# Tuning a minibinder against a DUF4440 protein

The target is a DUF4440 domain-containing protein from an Acidobacteriota bacterium.

Target sequence: MTLMDDLDSVIAEMYDQVCFEKGQRPDWKRQAEIFAPDARMVRINDSGVFEFDQESYRVNFEAMIDSGEMPSFWEGELWRETRQFGDMAHVLSAYETRRSRGGEVMNRGVNSIQLFRRDGRWWISAMIWRREGKAVLIGDAPIGNKTV

Starting binder: MSERDRRKLKILIKLAAANPGNPEAAYNLQRFIQMLLAESGDDEDRAEIFALASALSSDDDDDDDAK

Modelled complex:
């Protein structure tokens, strides 16, 4: 059984892939193994909408490393809600970020992740995430059908 | 300027153009330009950096299909 034939494992890999210790960088080959080649990536915060593809996401991420703004990074999941219909899935996954695994929480947000299964494995086809903001807070409860 | 840096500059320019008004995109581009200019050893590199950065600004002003 490969890591990518399990939906929960793909989500865990997505989070782990961007984590790095001081003096290191994310291994972007791991991103290419979980995101479809033309996957949409969109970040939303109080300042607006920021659209990426995989290449521009990597270059922007590494600009933060190269500037010294991000000497290390950890991101972890708080909760998730999954809806699956055969080879199609949507995952709503709340996260927190820290400078390092044992550090203080820097920010929190929610990932909205669309996936499909092809040739025995799952692929992320789109990811939109919204960072918490002044009037947009994730609270303690999952965000899902019950609350929207 | 190295080929790697030229490619990175072009990607950051494209990202800023795809996200007009996004302050992070603009900030990261401007900071990278500043780093390149600070490390530049000659006028040819500075002229190339400026030309690439000016092309992004001109695209917004010169596009007849713009809003």
């Amino acid at each position: 059984m490969t890591l990518m034939d399990d939906l929960d494992s793909v989500i865990a890999e997505m989070y782990d892939q961007v984590c790095f210790e001081k003096g290191q960088r994310p291994d972007w080959k791991r991103q290419a193994e979980i995101f479809a080649p033309d996957a949409r990536m969109v970040r939303i915060n109080d300042s607006g909408v920021f659209e990426f593809d995989q290449e521009s996401y990597r270059v922007n991420f590494e600009a933060m490393i190269d500037s010294g703004e991000m000497p290390s990074f950890w991101e972890g999941e708080l909760w998730r809600e999954t809806r699956q219909f055969g080879d199609m899935a949507h995952v709503l996954s709340a996260y927190e970020t820290r400078r390092s695994r044992g550090g203080e929480v820097m920010n929190r947000g929610v990932n909205s992740i669309q996936l499909f299964r092809r040739d025995g494995r799952w692929w992320i086809s789109a990811m939109i995430w919204r960072r918490e903001g002044k009037a947009v807070l994730i609270g303690d409860a999952p965000i899902g059908n019950k609350t929207v | 300027m190295s080929e790697r840096d030229r490619r990175k500059l072009k990607i950051l320019i494209k990202l800023a153009a795809a996200n007009p008004g996004n302050p992070e995109a603009a900030y990261n581009l401007q900071r990278f330009i500043q780093m390149l200019l600070a490390e530049s050893g000659d006028d040819e590199d500075r002229a190339e950096i400026f030309a690439l950065a000016s092309a992004l600004s001109s695209d917004d002003d010169d596009d007849d299909d713009a809003k």

Every structure and binding effect described here is a computed prediction, and none has been measured.

## Step 1: I11V and N22S

The binder's Ile11, in helix 1, rests against the target's Glu55, Ser56 and Val59, while its loop residue Asn22 lies on the target's Phe50. What happens if I11V and N22S shorten both?

The variant scores below the starting design, which remains the incumbent. No reliable pose emerges. Smaller side chains may cover these surfaces less well, though either mutation could be responsible.

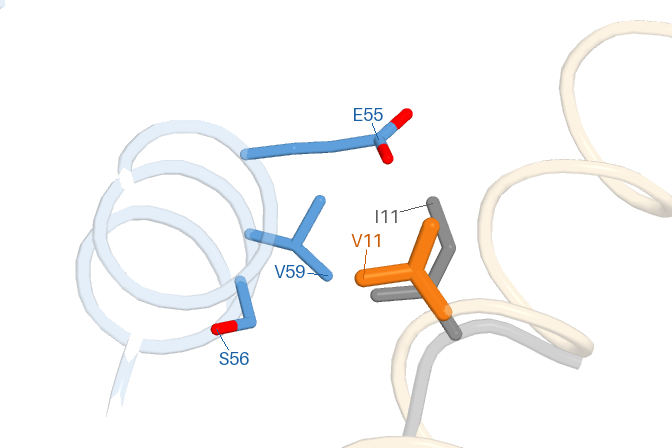
I11V beside target Glu55, Ser56 and Val59, with the old side chain gray, the new one orange and target residues blue. Each close-up shows one of several predicted models, with close polar atoms joined by dashes; a bond that most other predictions lack is treated as absent in the text.

## Step 2: I11N and N22T

How do I11N, a polar amide facing the target's Val59, and N22T, a branched alcohol by its Phe50, compare with the original residues?

They score below the incumbent, and the binder's placement is uncertain. Both replacements of Ile11 remove nonpolar surface, a plausible cost, but both come with a change at position 22.

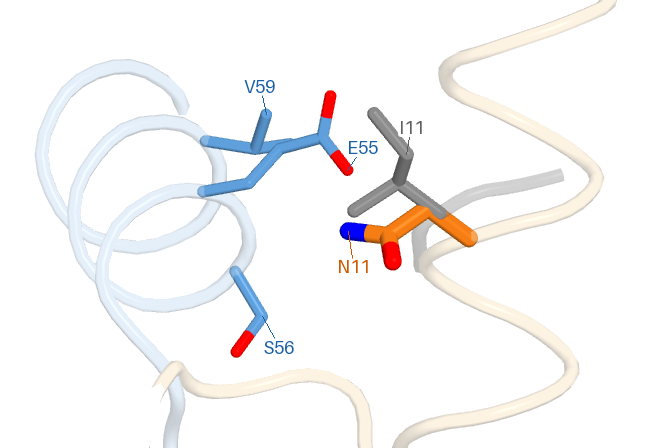
I11N overlaid on the earlier pose, near target Glu55, Ser56 and Val59.

## Step 3: E24Q

Glu24, in the binder's helix 2, forms a salt bridge with the target's Arg43, hydrogen-bonds to Asn60 and leans on Phe50. What does E24Q do, keeping the shape while removing the charge?

It scores far below the incumbent, with no dependable pose. Glutamine can hydrogen-bond but cannot form a salt bridge, so the charge probably helps hold this arrangement together.

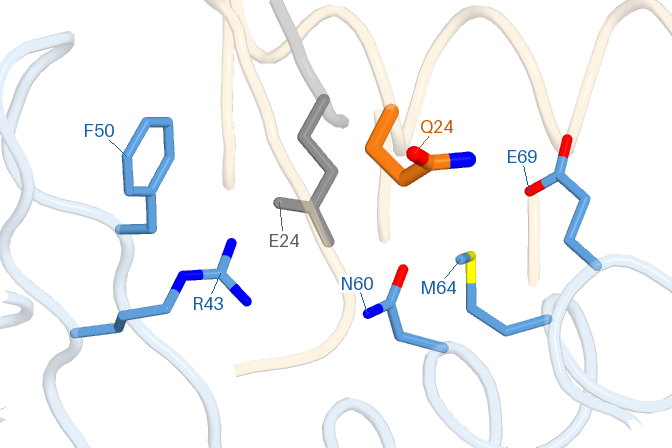
E24Q with target Arg43, Phe50 and Asn60.

## Step 4: L12D

The binder's Leu12 sits in helix 1, touching the target's Val59. How does an acid fare there, through L12D?

This mutation scores below the incumbent and leaves the docking unresolved. A nonpolar neighbor likely favors a nonpolar partner, since aspartate would shed water without gaining a compensating bond.

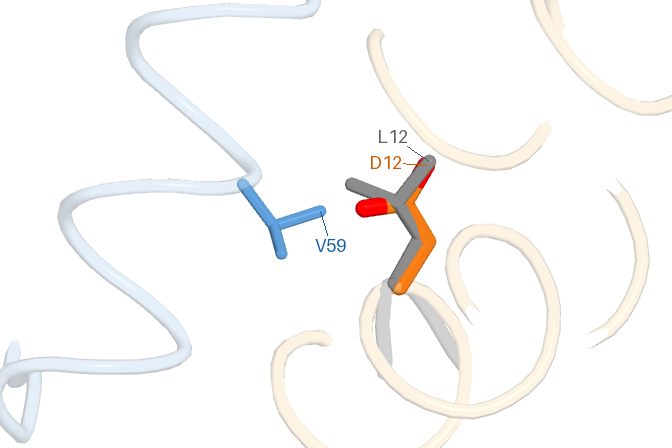
L12D overlaid on the earlier pose, beside target Val59.

## Step 5: N19Q and E24K

The binder's loop residue Asn19 contacts the target's Phe50 and Glu51 and hydrogen-bonds to the Glu51 backbone. What follows if N19Q lengthens it while E24K reverses the charge facing the target's Arg43?

The pair scores about level with the incumbent and is not kept. The pose changes, however: Gln19 has no lasting contact, while Lys24 meets the target's Gly139 and hydrogen-bonds to the backbone of Ala141 and Gly144. The tie therefore does not show that lysine suits the original site.

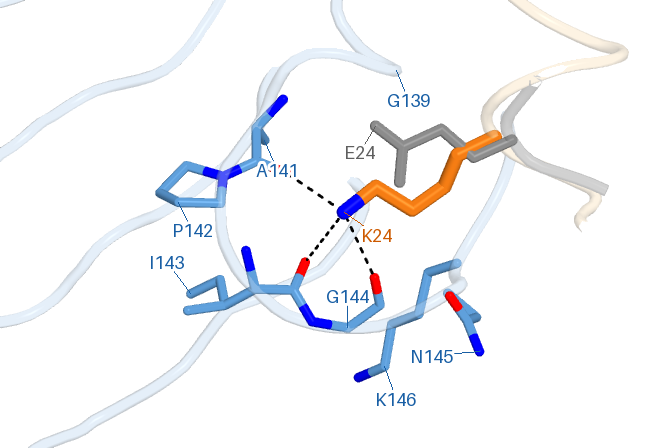
E24K with the old binder overlaid on the new pose, near target Gly139, Ala141 and Gly144.

## Step 6: E24W and M35N

E24W exchanges the acid paired with the target's Arg43 for a large ring. M35N alters a helix 2 methionine that has no consistent target contact. How does the combination do?

It scores below the incumbent, without a convincing pose. Losing the salt bridge is a likely cause, although Asn35 may contribute.

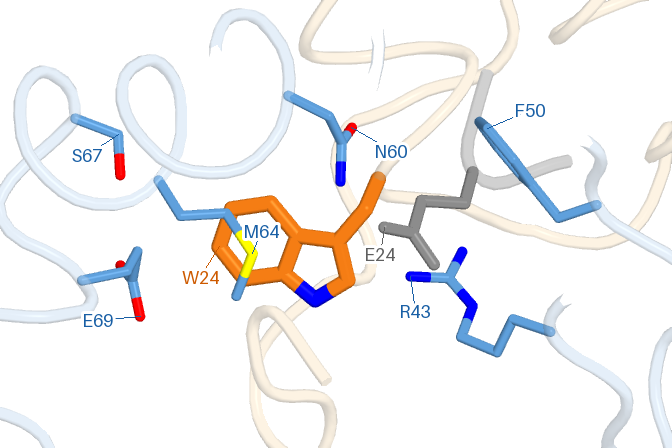
E24W with target Arg43, Phe50 and Asn60.

## Step 7: L15Y and N22V

Leu15, in the binder's helix 1, nestles among the target's Phe50, Phe52, Ser56 and Asn60. What if L15Y enlarges it and N22V makes the nearby loop contact with Phe50 nonpolar?

The result scores far below the incumbent, and no pose can be trusted. Tyrosine may crowd the space leucine fills, or valine may disturb the loop; this step cannot separate the two.

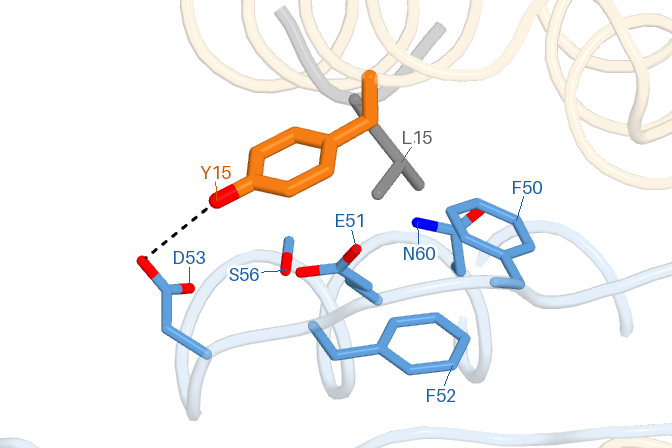
L15Y among target Phe50, Phe52, Ser56 and Asn60.

## Step 8: E24F

The binder's Glu24 touches the target's Phe50 as well as Arg43. What does an aromatic ring do here when E24F is the only mutation?

Phenylalanine scores far below the incumbent and yields no settled pose. Any ring stacking it might offer apparently cannot replace the acid's polar interactions.

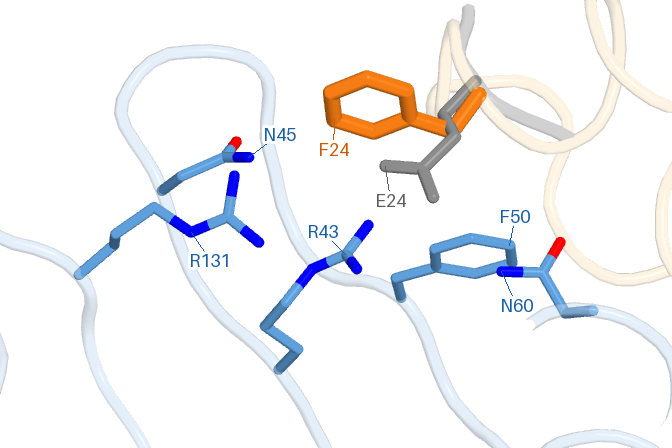
E24F overlaid on the earlier pose, near target Arg43, Phe50 and Arg131.

## Step 9: N28K

Asn28, in the binder's helix 2, hydrogen-bonds to the target's Asn60. What comes of N28K, which puts a long, positive side chain there?

The variant scores far below the incumbent, its position on the target unclear. Lysine may be too long for the space between the helices, or its charge may lack a partner.

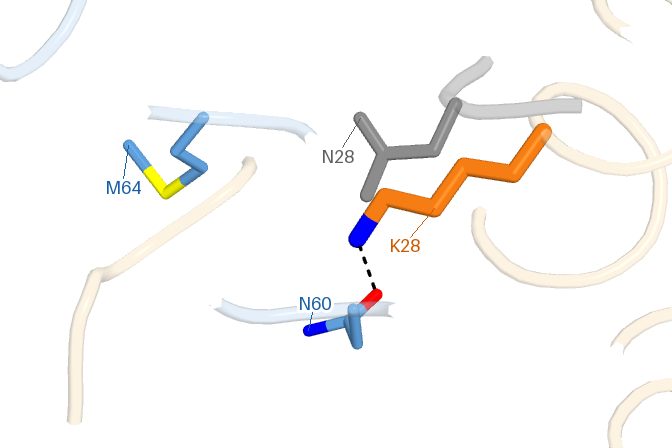
N28K beside target Asn60 and Met64.

## Step 10: N19M and N22L

The binder's Asn19 and Asn22 both touch the target's Phe50. How does the loop respond when N19M and N22L make them hydrophobic?

Together they score below the incumbent, with no well-defined pose. Neither new side chain can hydrogen-bond, so the loop may lose its hold on the target's exposed backbone at Glu51. Asparagine may also suit the loop's shape.

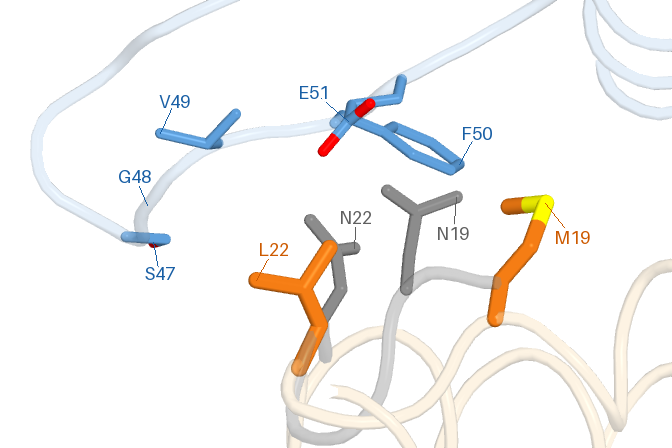
N19M and N22L overlaid on the earlier pose, along target Val49, Phe50 and Glu51.

## Step 11: N28T

N28T replaces the binder amide that hydrogen-bonds to the target's Asn60 with a short, branched side chain. Where does it land?

It scores far above the incumbent and takes its place. Thr28 only grazes the target's Asn60, Ala63 and Met64. Elsewhere, the binder's Leu12 reaches Asn60, its Lys8 gains a salt bridge with Glu62 while nearing the like-charged Arg25, and its Glu24 loses the hydrogen bond to Asn60. Threonine's own contacts hardly explain the gain; perhaps a compact residue lets the helices settle better.

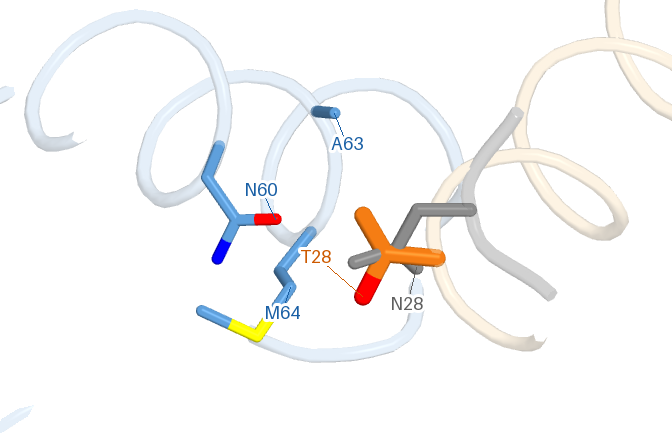
N28T with target Asn60, Ala63 and Met64.

## Step 12: L12S and N22V

In the new incumbent, Leu12 covers the target's Val59, Asn60 and Ala63. The binder's Asn22 lies on Phe50 and hydrogen-bonds to the Val49 backbone. What do L12S and N22V do?

This pair scores far below the incumbent and has no reliable pose. Serine offers little nonpolar surface and valine has no side-chain hydrogen bond, so either could weaken predicted binding.

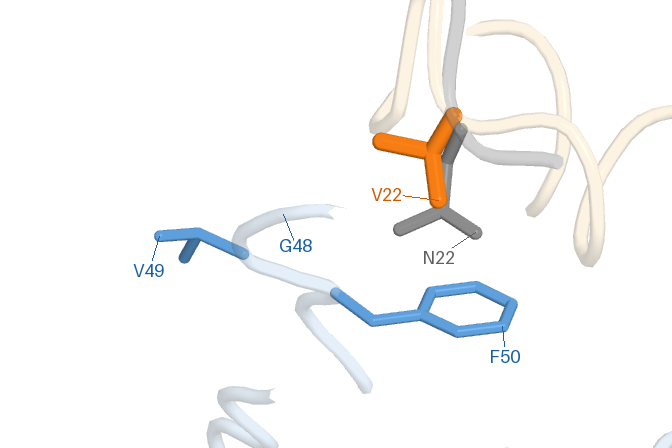
N22V beside target Gly48, Val49 and Phe50.

## Step 13: M35Y

The binder's Met35 now touches the target's Asp66. What happens when M35Y puts a ring at this helix 2 position?

Tyrosine scores above the incumbent and is carried forward. It lies against both Asp66 and Ser67 of the target. A broad ring with a polar tip plausibly suits this polar surface, covering more of it.

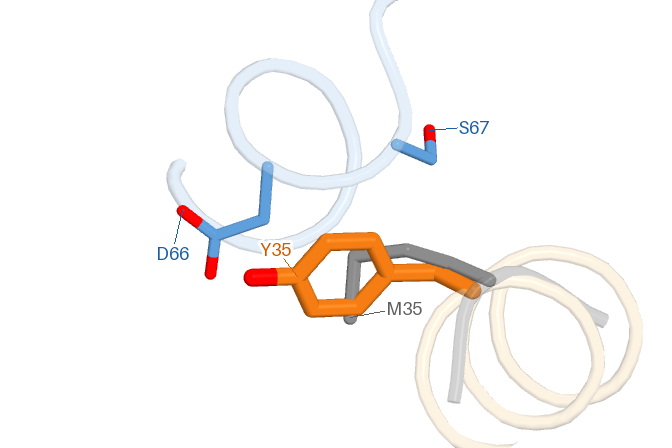
M35Y with target Asp66 and Ser67.

## Step 14: A26Q and R31K

In the binder's helix 2, Ala26 makes no regular target contact, and Arg31 now only brushes the target's Ser67 and Glu69. How do A26Q and R31K fare together?

The double mutant scores above the incumbent and replaces it. Gln26 stays clear of the target, while Lys31 rests on Glu69 and forms a salt bridge with it. The binder's Tyr27 also gains contact and a hydrogen bond with Glu69, and Thr28 settles against Asn60. Better engagement of Glu69 may explain the gain, but neither mutation is tested alone.

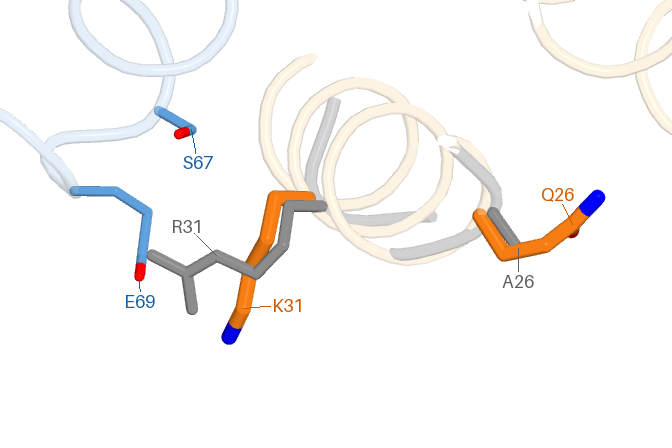
R31K and A26Q, with target Ser67 and Glu69.

## Step 15: E24D

By now the binder's Glu24 forms salt bridges with the target's Arg43 and Arg131, hydrogen-bonds to Asn45 and touches Phe50. What does the shorter acid of E24D do?

It scores roughly even with the incumbent, so Glu24 stays. Asp24 keeps these contacts except the bridge to Arg131. This suggests that a negative charge near Arg43 matters more than its exact reach.

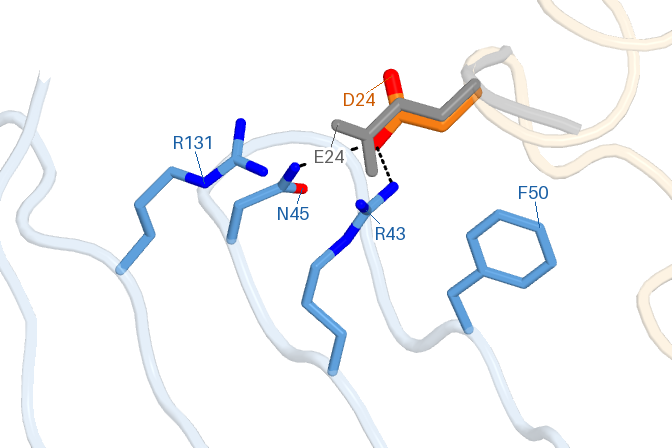
E24D with target Arg43, Asn45, Phe50 and Arg131.

## Step 16: K8E and E24A

Lys8, in the binder's helix 1, touches the target's Val59 and pairs with Glu62 and Asp66, though it lies near Arg25. What if K8E reverses its charge while E24A removes the acid facing Arg43 and Arg131?

The variant scores far below the incumbent. Glu8 still touches Val59 and finds a salt bridge with the target's Arg58, but sits near the like-charged Glu62 and Asp66. Ala24 retains only Phe50. The binder's Arg4 pairs with Glu62 while approaching Arg25 and Arg58, and its Phe32 leaves Asp66. Repulsion and lost salt bridges probably both count, in unknown shares.

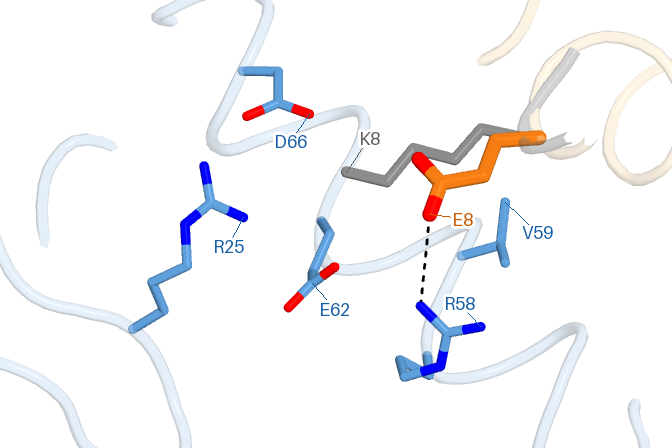
K8E with target Arg25, Arg58, Glu62 and Asp66.

## The resulting design

The best design is the incumbent from step 14, carrying A26Q, N28T, R31K and M35Y. It scores far above the start, with a confidently predicted interface.

Final binder: MSERDRRKLKILIKLAAANPGNPEAQYTLQKFIQYLLAESGDDEDRAEIFALASALSSDDDDDDDAK

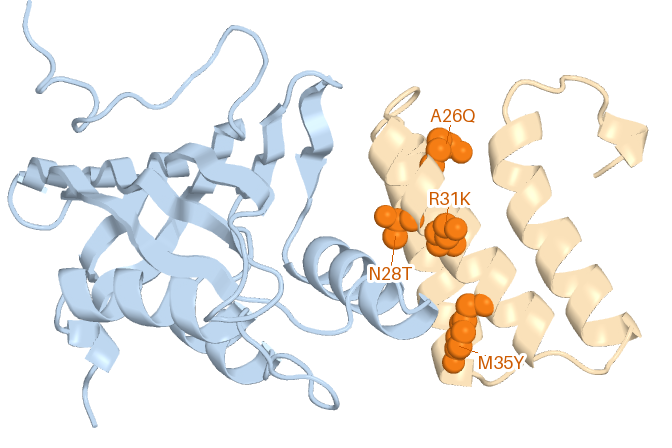
The final complex, with the target pale blue, the binder pale orange and side chains that differ from the start as orange spheres.

## What the predictions favor

The modelled interface has a nonpolar center: binder Ile11, Leu12 and Leu15 cover the target's Val59, Phe50 and Phe52. Short, polar Asn19 and Asn22 hydrogen-bond to the target's backbone beside Phe50. The predictions favor keeping all of these, although only Leu12 is tested alone.

Around that center, they favor complementary charges: glutamate or aspartate at binder position 24 for the target's Arg43, Lys8 for Glu62 and Asp66, and Lys31, assisted by Tyr27, for Glu69. Binder position 28 does best with compact threonine against the target's Asn60 and Met64, and position 35 with tyrosine over Asp66 and Ser67.

For predicted binding at this site, avoid a neutral residue at binder position 24, lysine at 28 and aspartate at 12. Be wary, too, of resizing the nonpolar side chains of helix 1 or making the loop hydrophobic.